Student: How does a helical minibinder cover a patch of mostly beta strands, where greasy side chains lie among arginines, acids and hydroxyl groups? That is the problem posed by this threonine/serine exporter family protein from Enterocloster aldenensis.

The target sequence is: MEVSRYLDLFVDIGQAMLEAGAGIHRVEDTIYRLCGAYGLGRADIFAIRSLILVTIREDTGKSYTDSRRIYGIGTNMARLEELNALSRYICRERPEAAEIDSEKGRMRGEEDEGKI

The starting binder, 71 residues long, is: MSKSKKKSKRSKRLAKALSNFMEALAEEMKGGGDDDRLERAAARLAKEIEKVDESVISLVFPVIRAFAESQ

Backbone model:
């Protein structure tokens, strides 16, 4: 339960980064580091511009896999900087999932509110 | 069904899911295709990955990456 919740949140961050124009390697590396910071298990990440596929293998032998289809990639440097800063904060402070969820909701709200 | 037969059956399903995924991936990388095919194939592959042990899982991602690089 908790592993798959964190995996979902981290893939959401990777997806947002890719949509904002991050390179594939950076997206894979970010998800890898987030998973590592929380000790979720061994992570394997495969990303292309249209798909992210991730599996986590716990020491118990149980695994969790998530896939995410990506439809649109733009260029949004401000958002990419926000996402990079968020990922560094998460790796450093390791907040609970609820806080990560709240921060993602706030970022989506700010994006929508920025429309005129 | 014995442990050996269960592992053989799961290995066969994984191999089929992987093959289908790689076909969908090849179409996607050519710029073609059905937006939903890759998504469906990835979801099926993800489900089968969760059913096999780590020794099998450790082979899947290198195969996918090597295949993608060959396209």
């Amino acid at each position: 339960m908790e592993v798959s919740r964190y995996l979902d949140l981290f893939v959401d961050i990777g997806q947002a980064m890719l949509e904002a124009g991050a390179g594939i390697h950076r997206v894979e590396d970010t998800i890898y580091r987030l998973c590592g910071a929380y000790g979720l298990g061994r992570a394997d990440i495969f990303a292309i511009r249209s798909l992210i596929l991730v599996t986590i293998r716990e020491d118990t032998g149980k695994s969790y896999t998530d896939s995410r289809r990506i439809y649109g990639i733009g260029t949004n440097m401000a958002r990419l900087e926000e996402l990079n800063a968020l990922s560094r904060y998460i790796c450093r402070e390791r907040p609970e999932a609820a806080e990560i969820d709240s921060e993602k909701g706030r970022m989506r709200g700010e994006e929508d509110e920025g429309k005129i | 069904m014995s442990k050996s037969k269960k592992k053989s059956k799961r290995s066969k399903r994984l191999a089929k899911a992987l093959s289908n995924f790689m076909e969908a991936l090849a179409e996607e990388m050519k710029g073609g295709g059905d937006d939903d095919r890759l998504e469906r194939a990835a979801a099926r592959l993800a489900k089968e990955i969760e059913k096999v042990d780590e020794s099998v899982i450790s082979l899947v991602f290198p195969v996918i990456r090597a295949f993608a690089e060959s396209q």

Tutor: Burying nonpolar surface helps, but polar groups that lose their water need new partners. At the start, binder helix 1 meets target F46, S50, L51 and R69. Helix 2 runs past target L51, T65 and R69, while helix 3 covers the D44 to F46 stretch and reaches R57. All structures and binding outcomes here come from prediction, not measurement. We compare each variant with the baseline, the best design up to that point.

Student: What does E54S do in binder helix 3?

Tutor: It scores far above the starting design. The glutamate only rests against target R57, whereas serine makes both a backbone hydrogen bond and another hydrogen bond with that residue. A small polar side chain probably lets the chains approach closely enough to pair. E54S enters the baseline.

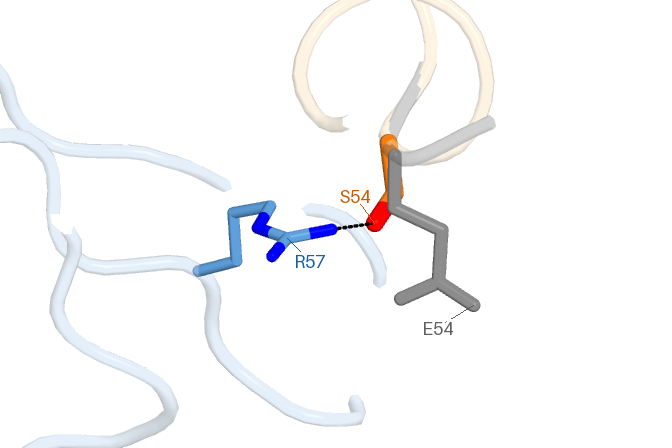
Binder change E54S beside target R57, with the old side chain gray, the new one orange and target residues blue. The close-ups each come from a single predicted structure, whose polar contacts are dashed; the description keeps to bonds found in a majority of the models.

Student: And L25T, E28R, F61Y and A68V together?

Tutor: The predicted effect is negative, so the baseline stays. Binder T25 and V68 still touch target F46, and Y61 adds hydrogen bonds to target T55. However, binder R28 gives up the glutamate's hydrogen bond to target S50 and its salt bridge with target R69, and binder S54 loses its bonds to R57. Placing a positive charge near an arginine is a plausible cost, but this variant cannot separate the changes.

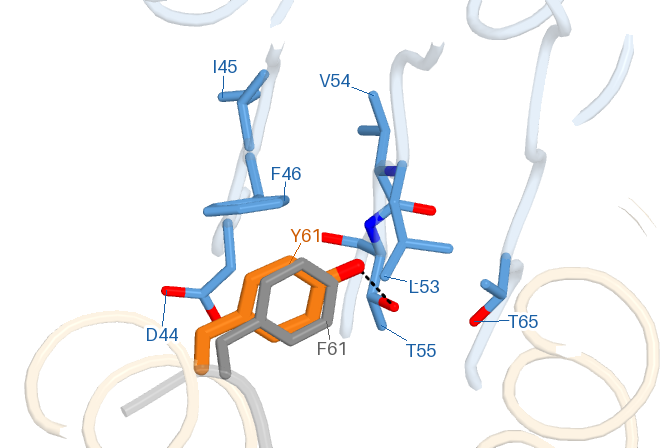
Binder change F61Y with target D44, I45, F46, L53, V54, T55 and T65.

Student: What about F61Y alone?

Tutor: It is computed to be favorable and is carried forward. This helix 3 ring keeps its packing against target D44, I45, F46, L53 and T55, while the new hydroxyl allows hydrogen bonds to T55, including its backbone. Tyrosine seems to suit a greasy patch with a polar rim, even though the salt bridge from binder R65 to target E28 drops out. The previous setback therefore likely involves the accompanying changes.

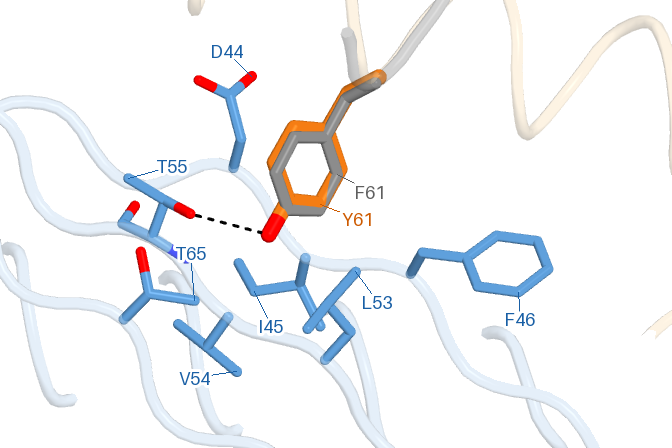
Binder change F61Y among target D44, I45, F46, L53 and T55.

Student: How do S4A, A24L, D35E and E39F fare as a group?

Tutor: They score above the baseline, and all four are kept. Binder positions 4 and 24 have no lasting target contact before or after. In helix 2, D35 only grazes target R69, but the longer E35 forms a salt bridge with it and lies against target S50. F39 trades the glutamate's hydrogen bond to target Y71 for broader packing across L51, S67, R68 and R69; an aromatic face can sit well on both leucine and arginine.

The charges also regroup: binder D36 pairs with target R69 as binder E28 lets go, and binder R65 regains target E28. The helix 2 changes are the likelier contributors, though neither is isolated.

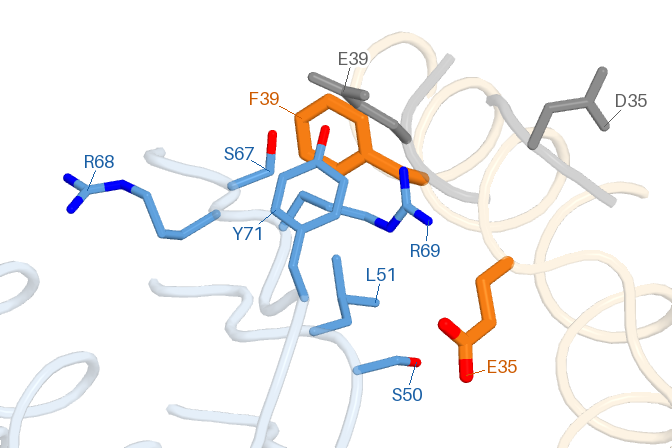
Binder changes E39F and D35E with target S50, L51, S67, R68, R69 and Y71.

Student: What happens with A46L, further along helix 2?

Tutor: It scores level with the baseline and is not adopted. Leucine rests on target T65 just as alanine does. Elsewhere, binder E50 gains a hydrogen bond to T65 and some packing is gained and lost. There appears to be room for a larger side chain, but leucine finds no new partner.

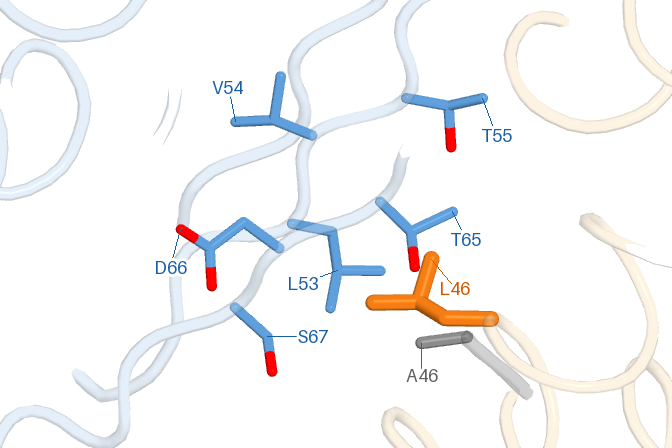
Binder change A46L near target L53, V54, T55, T65, D66 and S67.

Student: Suppose we combine F39Q, A46Y, I57Y and S58W?

Tutor: The predicted effect is strongly negative, and the group is dropped. The binder can no longer be placed reliably, so there are no new contacts to interpret. In the baseline, binder F39 covers target L51 and S67 to R69, A46 meets target T65, and I57 and S58 lie by target R57. Removing one ring while crowding in three others could spoil the fit, but that is conjecture.

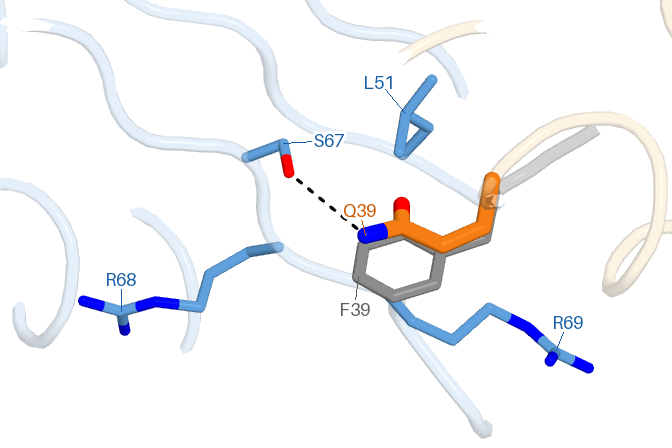
Binder change F39Q with target L51, S67, R68 and R69.

Student: What does L59A do?

Tutor: The predicted effect is neutral, so leucine stays. Neither side chain at this helix 3 position holds a contact with the target, which probably explains why trimming it matters little.

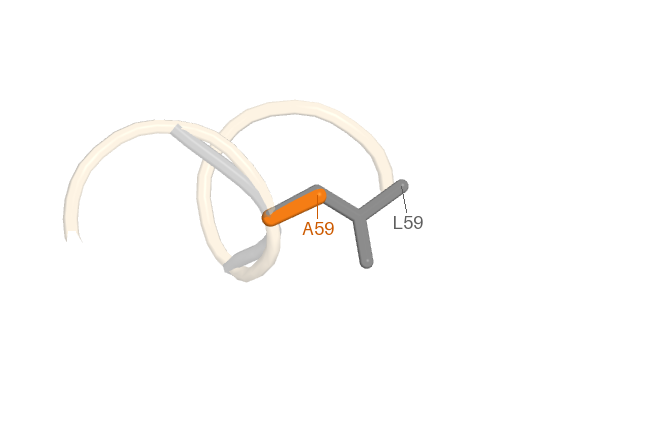
Binder change L59A, with no target residue near enough to draw.

Student: And Y61S?

Tutor: That scores far below the baseline and is discarded. Serine touches only target D44, giving up the hydrogen bonds to T55 and the ring's packing from I45 and F46 across to T55. Binder F21 and F39 also lose target L51, and binder L25 loses target I48. Taken with the phenylalanine result, this suggests that the ring supplies the bulk, and a hydroxyl helps when it is held far enough out to reach T55.

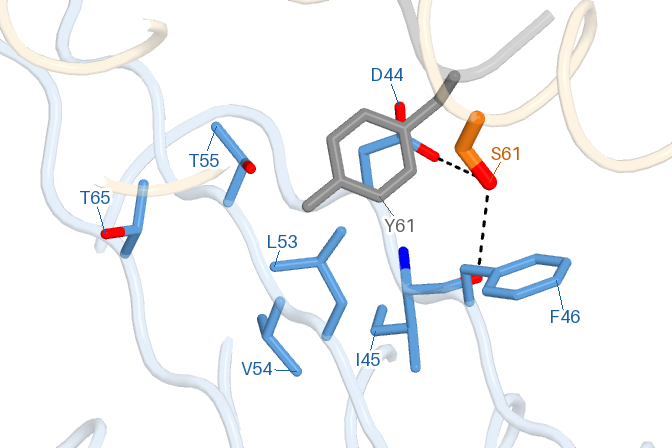
Binder change Y61S with target D44, I45, F46, L53, V54 and T55.

Student: How about K7R, in helix 1?

Tutor: It is computed to make no real difference and is left out. The positive charge is preserved, and neither residue engages the target.

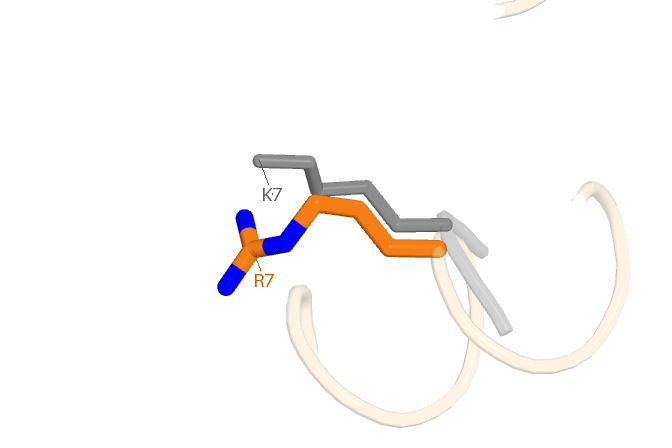
Binder change K7R, with no target residue close enough to show.

Student: Does R10N, in the same helix, matter?

Tutor: It scores about even, so the baseline is unchanged. A charge disappears this time, but both arginine and asparagine stay clear of the target, so no interface contact is at stake.

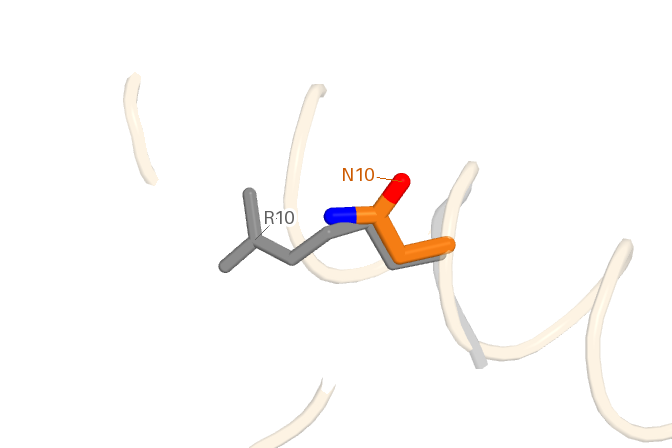
Binder change R10N, with no target residue within drawing range.

Student: What comes of A43E in helix 2?

Tutor: The predicted effect is negligible, and alanine remains. Both residues merely brush target S67, so the added acid finds no partner. Binder E28 loses its hydrogen bond to target S50 without an evident penalty, a hint that this bond is not decisive.

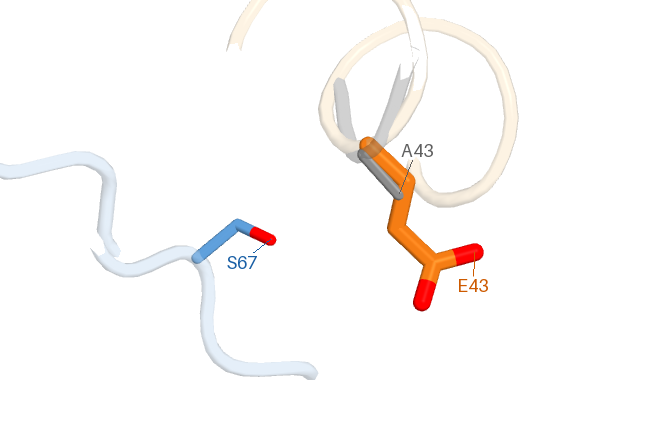
Binder change A43E beside target S67.

Student: And the combination F21L, E28K, D36E and I64L?

Tutor: It is computed to be unfavorable and is set aside. In helix 1, binder L21 fails to keep the phenylalanine's contact with target L51, K28 no longer bonds to target S50, and L25 slips off target I48. Binder E36 retains the salt bridge with target R69, and L64 still meets target F46. The losses cluster on helix 1, which suggests a cause without singling out a change.

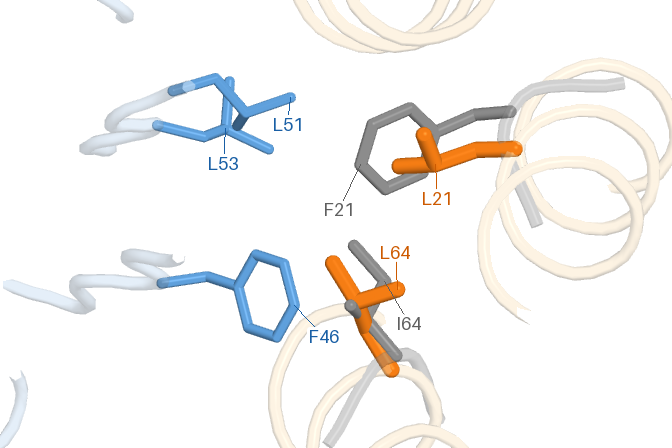
Binder changes I64L and F21L with target F46, L51 and L53.

Student: What does E35Y do?

Tutor: It scores below the baseline, so glutamate stays. Tyrosine still lies against target S50, but it cannot make the salt bridge with target R69. Since the shorter aspartate scarcely reaches that arginine, this position seems to need both negative charge and length.

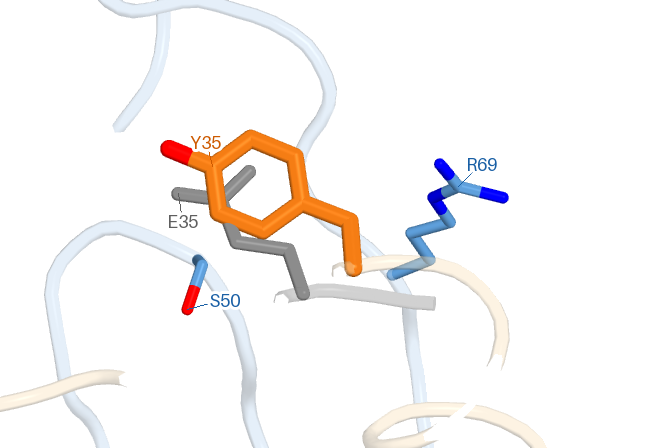
Binder change E35Y beside target S50 and R69.

Student: How do F39W, L45F, A46H and S54Q fare together?

Tutor: They are computed to be strongly unfavorable, and none is kept. Some contacts grow: binder F45 settles on target L53, and H46 spreads over target L53, V54, T65 and S67, with hydrogen bonds to T55 and S67. But binder W39 and F21 both lose target L51, and binder L25 loses target I48. Binder S54, which in this baseline hydrogen bonds to target R42, becomes a glutamine that only leans on target R57. The added bulk may disturb the close fit, although no single change can be blamed. New contacts alone do not ensure better predicted binding.

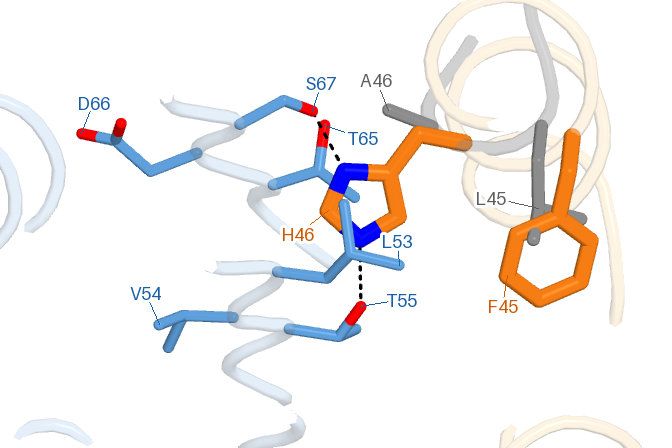
Binder changes A46H and L45F with target L53, V54, T55, T65, D66 and S67.

Student: What about R65K in helix 3?

Tutor: It scores on a par with the baseline and is not taken up. Lysine keeps the hydrogen bond to the backbone of target I45 but loses the salt bridge with target E28, while binder F21 picks up target F46. That salt bridge appears dispensable, perhaps because water competes for the charges.

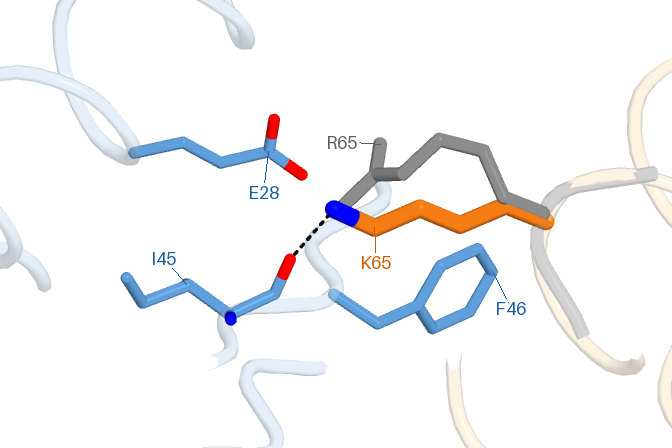
Binder change R65K with target E28, I45 and F46.

Student: And R10N, A43Q, S58R and R65K at once?

Tutor: The predicted effect is essentially nil, leaving the baseline as it is. Binder N10 stays away from the target, and Q43 only skims target S67. K65 again keeps the bond to target I45 without the salt bridge, and now touches target F46. Binder R58 brings a positive charge near target R57, where serine hardly made contact. The contacts do not show whether that repulsion is minor or offset.

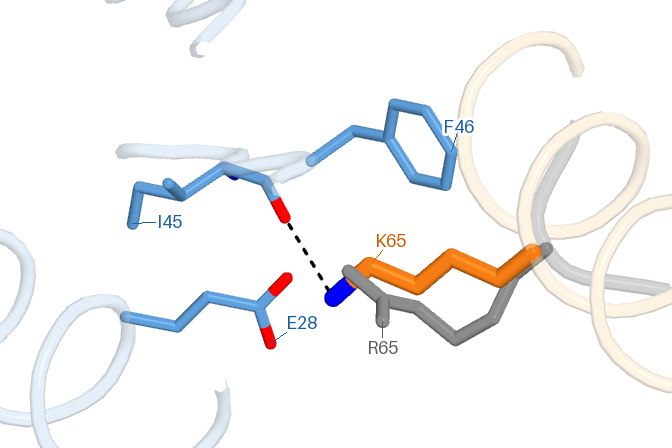
Binder change R65K near target E28, I45 and F46.

Student: What does I64R do in helix 3?

Tutor: It scores far below the baseline and is rejected. Arginine still touches target F46, as isoleucine does, and gains a salt bridge with target E28. Yet the binder shifts position: its F21 and F39 come off target L51, and its E28 loses target S50. A long, charged side chain probably fits poorly in this nonpolar spot, and the new ion pair does not make up for the displacement.

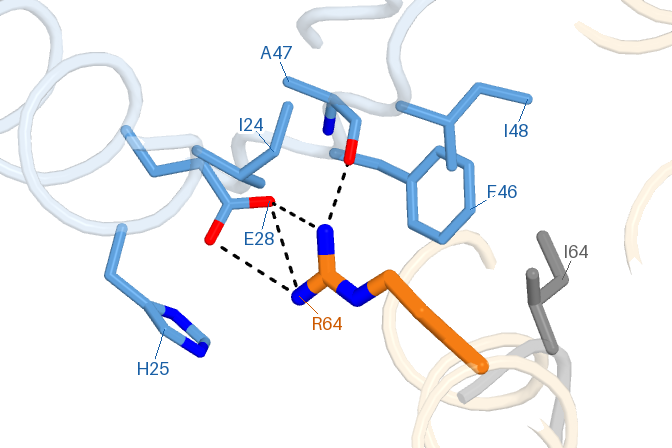
Binder change I64R, with the old binder overlaid on the new pose, near target I24, H25, E28, F46, A47 and I48.

Student: Which design comes out best overall?

Tutor: The one carrying S4A, A24L, D35E, E39F, E54S and F61Y. It scores far above the start, and its interface is predicted with confidence.

Its sequence is: MSKAKKKSKRSKRLAKALSNFMELLAEEMKGGGDEDRLFRAAARLAKEIEKVDSSVISLVYPVIRAFAESQ

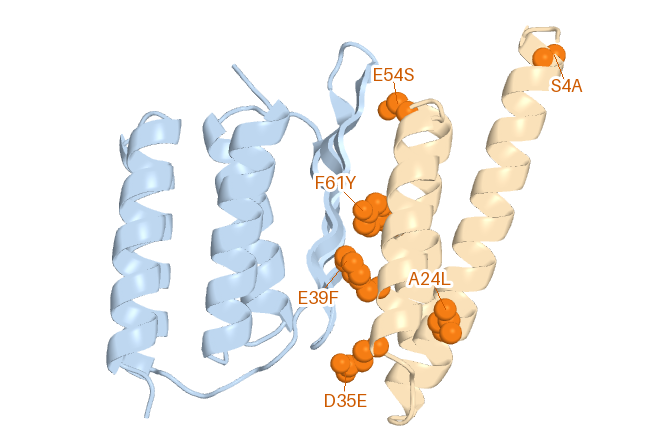
The whole final complex, with the target pale blue, the binder pale orange and side chains that differ from the start as orange spheres.

Student: So what does this target want from a binder?

Tutor: The predictions favor a nonpolar center with well-placed polar groups around it. Single changes give the clearest evidence: tyrosine at binder 61, to cover the target strands and bond to T55; serine at 54, near target R42 and R57; glutamate at 35, to reach target R69; and a nonpolar residue such as isoleucine at 64, against target F46.

With less direct support, they favor phenylalanines at binder 21 and 39 on target L51, leucine at 25 on target F46 and I48, and an acid at 36 beside target R69. Either arginine or lysine serves at binder 65, bonding to the backbone of target I45. Binder positions 7, 10, 43 and 59 tolerate the substitutions tried.

The predictions argue against shrinking binder 61, removing the charge at 35, putting arginine at 64, or crowding several large side chains into the interface at once. They also suggest preserving the packing on target L51, which is eroded in several of the lowest-scoring variants.